# Substitutions in a nanobody against a WYL domain-containing protein

The starting design is a nanobody (VHH) modelled against a WYL domain-containing protein from Verrucomicrobiaceae.

Target: MQTPASLAAIRNTITKRRRARFIYERHTAVVADLYLLGHARRTSAYIVVAWCHAPEWGWRVLRFSEIRDFETTGPVDVLRGDFDPYDKGIMMIDTQIGNVIGVRRA

Starting nanobody: QVQLQESGGGLVQAGGSLRLSCAASAAIFSIHSMGWYRQAPGKERAAAAAASTGGNTYAADSVKGRFTISRDNAKNTVYLQMNSLKPEDTAVYYCAAYIFEEDSRNYWGQGTQVTVSS

Modelled complex:
Amino acid sequence: MQTPASLAAIRNTITKRRRARFIYERHTAVVADLYLLGHARRTSAYIVVAWCHAPEWGWRVLRFSEIRDFETTGPVDVLRGDFDPYDKGIMMIDTQIGNVIGVRRA
Amino acid sequence: QVQLQESGGGLVQAGGSLRLSCAASAAIFSIHSMGWYRQAPGKERAAAAAASTGGNTYAADSVKGRFTISRDNAKNTVYLQMNSLKPEDTAVYYCAAYIFEEDSRNYWGQGTQVTVSS
Repeated sequence: MQTPASLAAIRNTITKRRRARFIYERHTAVVADLYLLGHARRTSAYIVVAWCHAPEWGWRVLRFSEIRDFETTGPVDVLRGDFDPYDKGIMMIDTQIGNVIGVRRA
Repeated sequence: QVQLQESGGGLVQAGGSLRLSCAASAAIFSIHSMGWYRQAPGKERAAAAAASTGGNTYAADSVKGRFTISRDNAKNTVYLQMNSLKPEDTAVYYCAAYIFEEDSRNYWGQGTQVTVSS
């Protein structure tokens, strides 16, 4: 039996820069670094922007409602400067990873 | 089915140059940010450089001033010009296409090896 993730757990994982492990869409085991919790512009659904290591999806926008059996594992050592939520369909940011140092223009 | 096709990798001496190319379908190219990600042995895959459809670019601090990313809309191709190469740049380089929309997926190329000898 799978347990839904809590918003508090997601917020804490983002702010403390912890790697997470969870089940997504009932069947897929995911290991990911979480960057943002917010609301999708089109649907207002809670979403999580993450870099997925396993499967090697890379960047993915995950529906919060589909995240189950959520737990943290280790620290996130690499902050990914290619993270850019501002030009996408995110309506409102609840929590985002801090101290991201990226270069938008050369 | 390969939706991103990389080319241009190889062996080069330190101080040399390479240009990587990544051809994409028009459907992918027109709406996705595209970038070059690299992975050295024992390290996590990370962006070297990325470019949005709107002209915004990113380059990792370790490659600024040496690597230049560009998009050629007529050829649906993104390029990475790599100058002043260092042994630390040795990695498999992957082309990727991504978009930060609900239920989106990334596309990844097969990877091309870049080896920089000292």

Numbering is sequential along each chain, without an antibody scheme. The nanobody's framework contributes Y37 and W108, which lie against target W51, and E44, which forms salt bridges with target R19 and R80. Its CDR3 loop covers target W59 and reaches R63, while CDR2 meets the target loop at G81 and D82.

All structures and effects here are a model's predictions, plausible but unverified by experiment. Each mutant changes one nanobody residue in the working design, the best so far.

## F100Y

Q: F100 in CDR3 packs against target W59, F83 and D84. What does adding a hydroxyl do?

A: Predicted affinity decreases, and F100 stays. The mutant has no reliable pose, but the ring's partly aromatic surroundings may disfavor a polar tip.

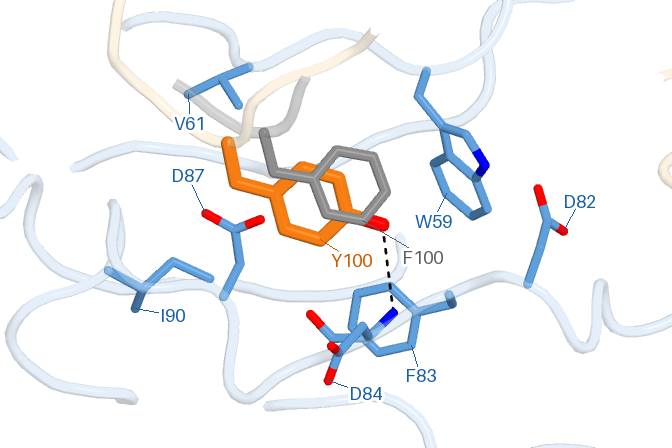
F100Y near target W59, F83 and D84, with the old side chain gray, the new one orange and target residues blue. These views use one predicted model apiece and draw its polar contacts as dashes; the discussion ignores those that don't recur across predictions.

## N106D

Q: N106 in CDR3 rests on target W59 and hydrogen-bonds to the W57 backbone. Can aspartate substitute?

A: Predicted binding is far weaker, with no dependable pose, so N106 remains. Aspartate lacks the amide NH₂ that probably donates this bond.

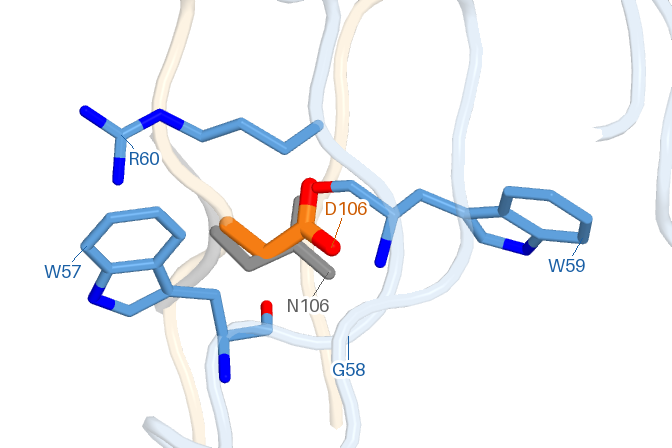
N106D beside target W57, G58 and W59.

## E102D

Q: E102 in CDR3 contacts target A40, I47 and R63 and hydrogen-bonds to T43. What if it is one carbon shorter?

A: Predicted affinity drops sharply, and E102 is kept. No clear pose emerges. Since the charge is unchanged, reach probably matters.

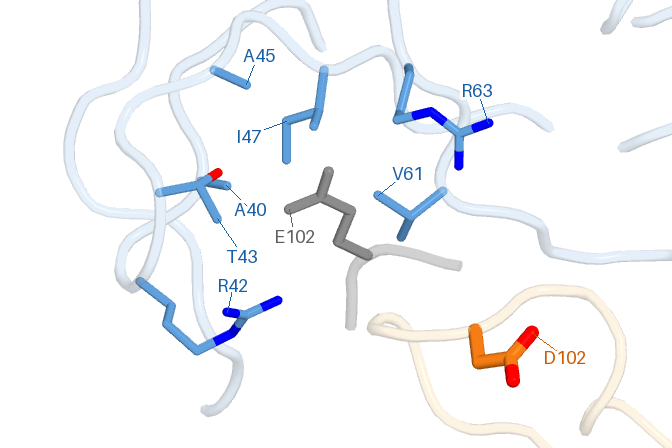
E102D near target A40, T43, I47 and R63.

## T57Q

Q: T57 in CDR2 has no consistent target contact. How does the longer glutamine fare?

A: Predicted affinity is essentially unchanged, so T57 stays. The pose shifts, and Q57 forms a backbone-to-backbone hydrogen bond with target G81. Nanobody I31, E44 and A47 gain packing, but Y37 loses its hydrogen bond to target D82. These changes may cancel out.

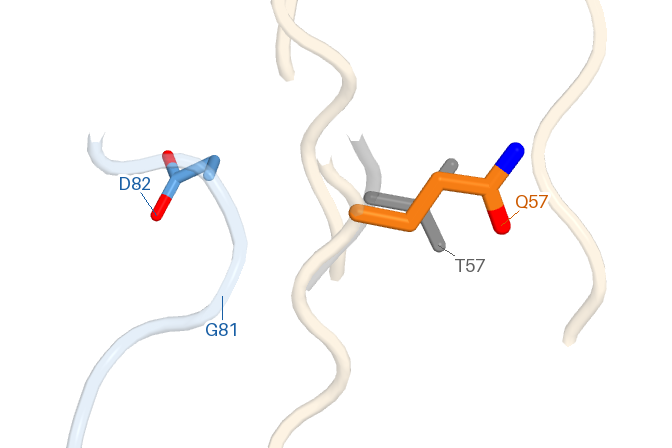
T57Q beside target G81 and D82.

## F100R

Q: What happens when arginine replaces the F100 ring, which lies against target W59, F83 and D84?

A: The mutant is predicted to bind much worse and is dropped. Its placement is uncertain. Any attraction to target D84 apparently cannot compensate for the lost nonpolar ring.

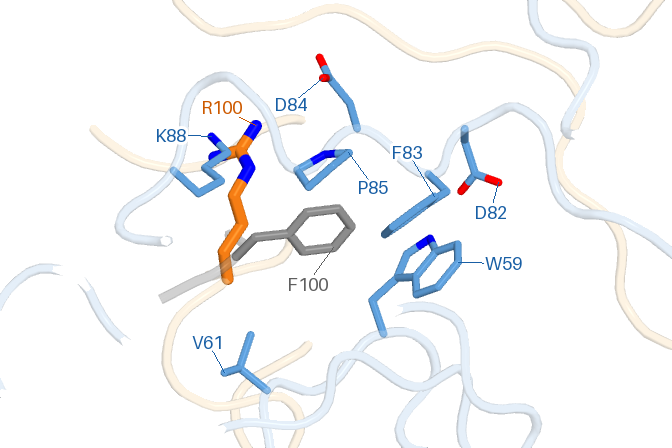
F100R near target W59, F83 and D84.

## Y58R

Q: Y58 in CDR2 lies against target G81 and D82. How does arginine fare beside that acid?

A: Predicted affinity is far lower, and Y58 is retained. The model finds no reliable pose. Tyrosine's fit against this loop may matter more than complementary charge.

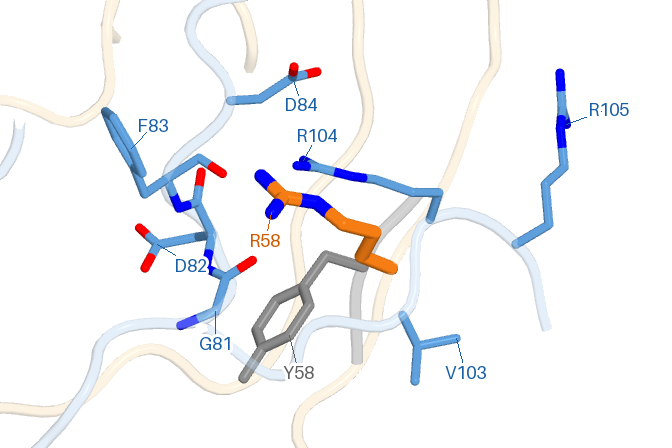
Y58R near target G81 and D82.

## Y98H

Q: Y98 in CDR3 packs against target W59. What does a smaller ring do?

A: Predicted binding is weaker, so Y98 stays. The pose is uncertain, but the more polar histidine may cover the tryptophan less well.

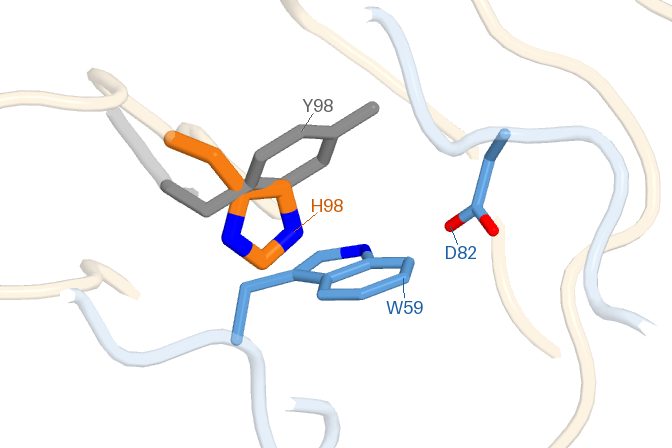
Y98H beside target W59 and D82.

## F100K

Q: What follows if F100 offers target W59, F83 and D84 a lysine instead?

A: Predicted affinity decreases steeply, with no dependable pose, and F100 remains. Tyrosine costs less here than either cation, suggesting that the site prefers a ring, ideally a nonpolar one.

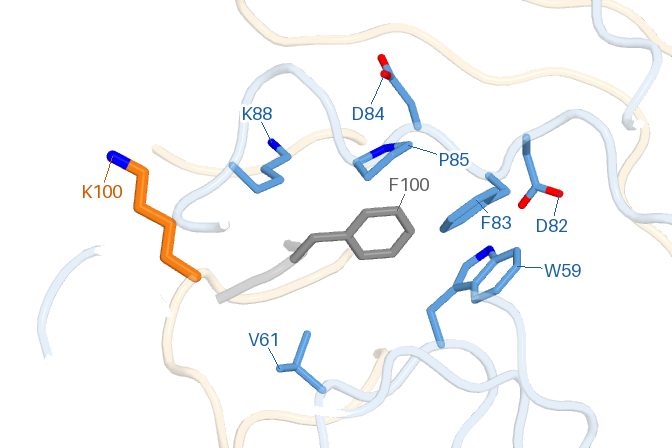
F100K near target W59, F83 and D84.

## G54S

Q: G54 in CDR2 makes no lasting target contact. What does a small polar side chain change?

A: Predicted affinity increases, and G54S enters the working design. S54 hydrogen-bonds to target D84, probably helping by giving the carboxylate a donor that glycine's missing side chain cannot supply.

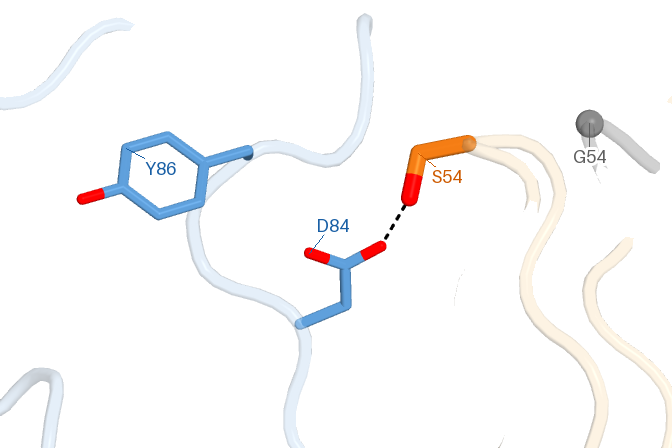
G54S beside target D84 and Y86.

## S52N

Q: S52 in CDR2 only grazes target D84. What is the effect of asparagine?

A: Predicted binding is stronger, and S52N joins G54S. N52 hydrogen-bonds to target D84, which its longer side chain probably reaches more easily. A like-charge approach between nanobody D103 and target E25 also disappears in this model.

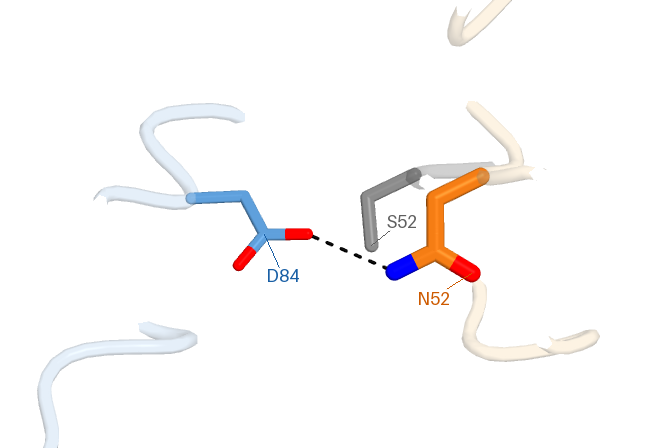
S52N beside target D84.

## Y58W

Q: Y58 packs against target G81 and D82. How does a larger aromatic compare?

A: The mutant is predicted to bind far worse, so Y58 stays. W58 touches the same residues, while nanobody Y98 and F100 gain contacts with target D82, D87 and I90. The contacts do not explain the loss.

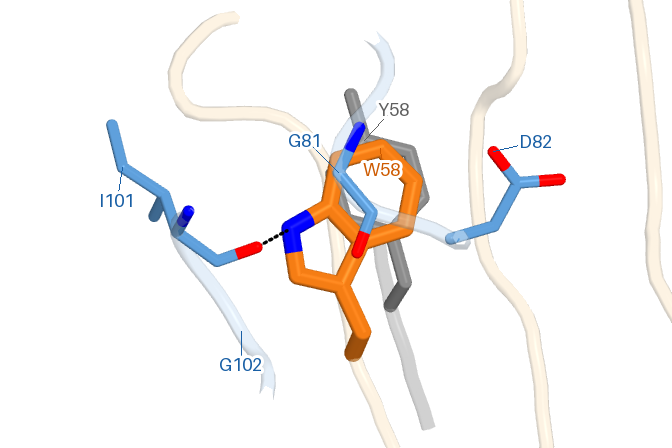
Y58W beside target G81 and D82.

## E102D with G54S and S52N present

Q: E102 still contacts target A40, I47 and R63 and bonds to T43. How does aspartate fare in this background?

A: Predicted affinity is again much lower, without a reliable pose, and E102 remains. The CDR2 substitutions do not seem to relax the need for glutamate's length.

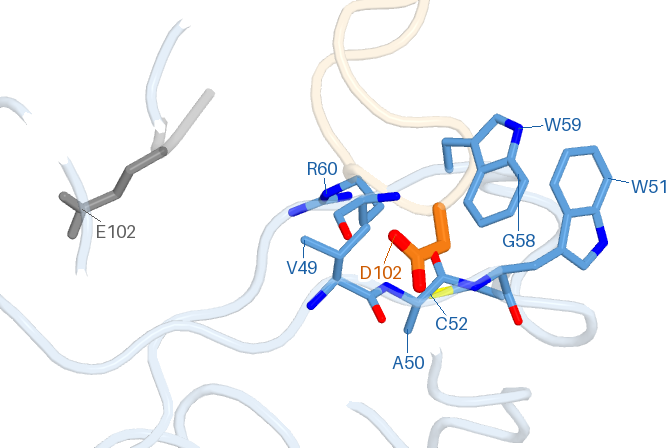
E102D with target V49, W51 and W59.

## S33N

Q: S33 in CDR1 has no regular target partner. What does asparagine do here?

A: Predicted binding is much weaker, and S33 is kept. No trustworthy pose results, and the contacts offer no explanation. The larger side chain might crowd neighboring nanobody loops.

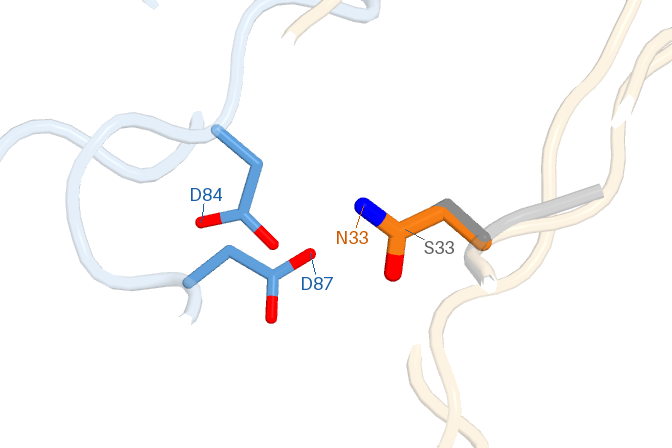
S33N near target D84 and D87.

## E101D

Q: E101 in CDR3 lightly touches target V61, K88 and G89. Does shortening it matter?

A: Predicted affinity is lower, so E101 stays. D101 still brushes target V61 and G89 but no longer K88, perhaps weakening an attraction to that lysine.

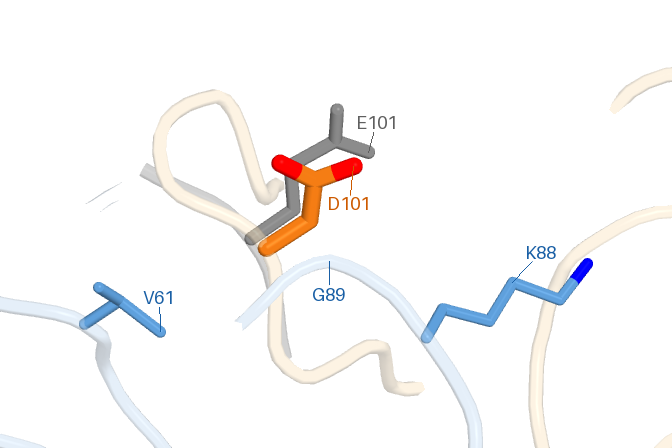
E101D near target V61, K88 and G89.

## I99L

Q: I99 in CDR3 rests against target K88. How does its isomer leucine behave?

A: Predicted affinity falls sharply, and I99 is retained. The pose is uncertain. Branching next to the backbone, which leucine lacks, may help shape CDR3.

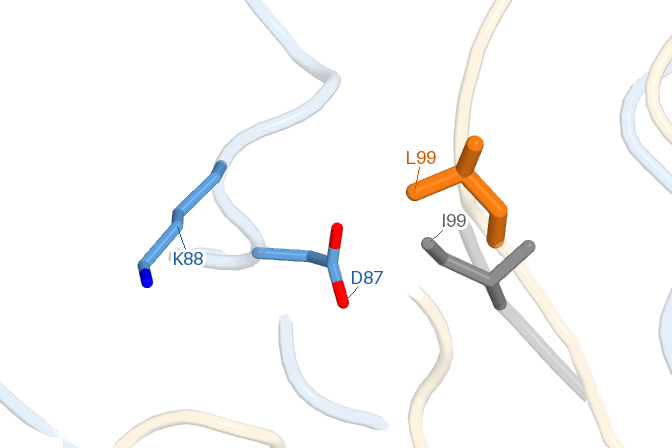
I99L near target D87 and K88.

## T53R

Q: T53 in CDR2 has no persistent target contact. What does a long, positive side chain do?

A: This mutant is predicted to bind better, and T53R is carried forward. R53 forms a salt bridge with target D87 and packs against K88, apparently outweighing repulsion from that lysine. Nanobody N52 gains a hydrogen bond to the target D82 backbone and packing on D84, while nanobody E44 meets target V78.

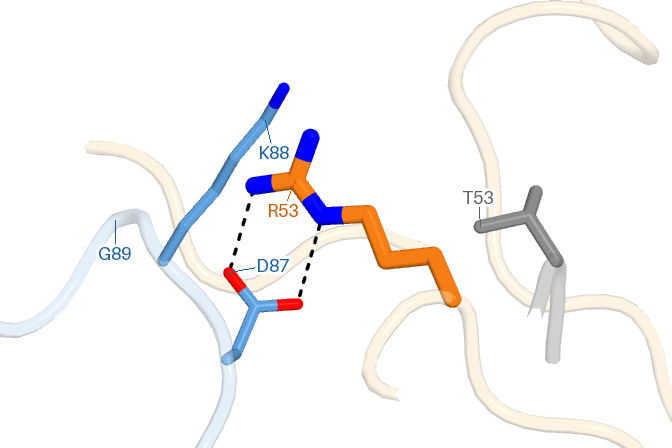
T53R beside target D87, K88 and G89.

## I99T

Q: I99 now only skims target V61 and D87. What does the smaller, polar threonine do?

A: Predicted binding is weaker, so I99 remains. T99 grazes only target D87. Nanobody N106 loses contact with target G58, and W108 loses its bond to the target W57 backbone. Threonine retains the branching that leucine lacks, so both shape and nonpolar bulk may support CDR3.

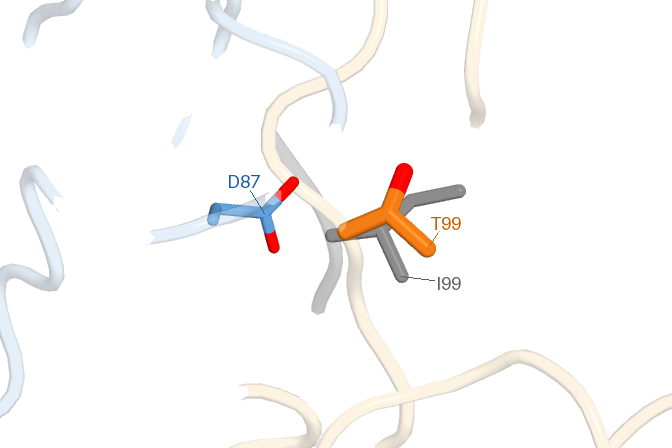
I99T near target D87.

## R53G

Q: R53 pairs with target D87 and lies against the like-charged K88. What happens without its side chain?

A: Predicted affinity decreases greatly, and R53 stays. G53 has no stable target contact. Nanobody N52 loses its bond to the target D82 backbone, and S54 and E44 lose packing on target Y86 and V78. Arginine probably anchors CDR2, which glycine may also make more flexible.

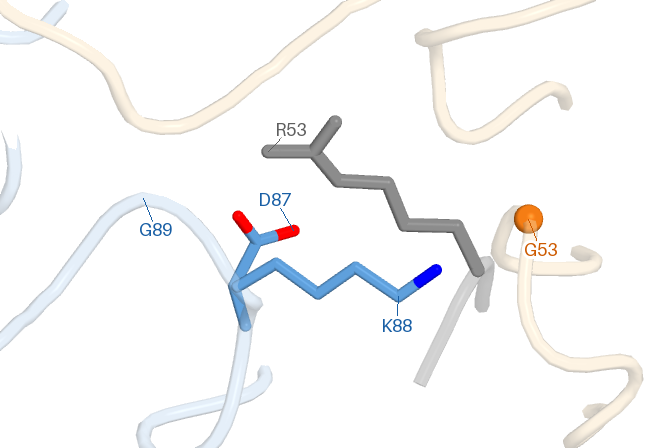
R53G near target D87, K88 and G89.

## The resulting design

The best design combines S52N, T53R and G54S. It has a confidently modelled interface and is predicted to bind far better than the start.

Final nanobody: QVQLQESGGGLVQAGGSLRLSCAASAAIFSIHSMGWYRQAPGKERAAAAAANRSGNTYAADSVKGRFTISRDNAKNTVYLQMNSLKPEDTAVYYCAAYIFEEDSRNYWGQGTQVTVSS

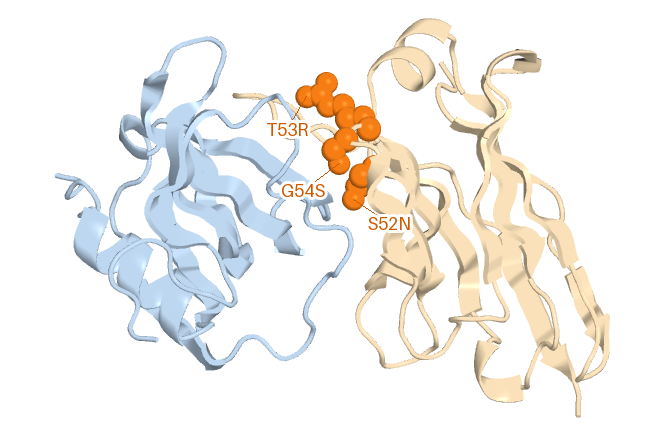
The whole final complex, with the target pale blue, the nanobody pale orange and side chains that differ from the start as orange spheres.

## What this target wants

The predictions favor polar partners for the target's acidic loop: nanobody N52 and S54 as hydrogen-bond donors around D82 and D84, and R53 reaching D87. Nearby, Y58 is preferred over both arginine and tryptophan against target G81 and D82.

Around target W59, they favor the aromatic Y98 and nonpolar F100, with a neutral amide at nanobody position 106. Glutamate's length is preferred at 101 and especially 102, which reaches target R42 and T43 in the final model. Framework Y37, E44 and W108 also carry the interface, though their alternatives are untested.

The predictions disfavor positive charge at nanobody positions 58 and 100, shortened CDR3 acids, aspartate at 106 and glycine at 53. They also favor keeping S33 and I99, where even modest substitutions lower predicted affinity despite little direct contact with the target.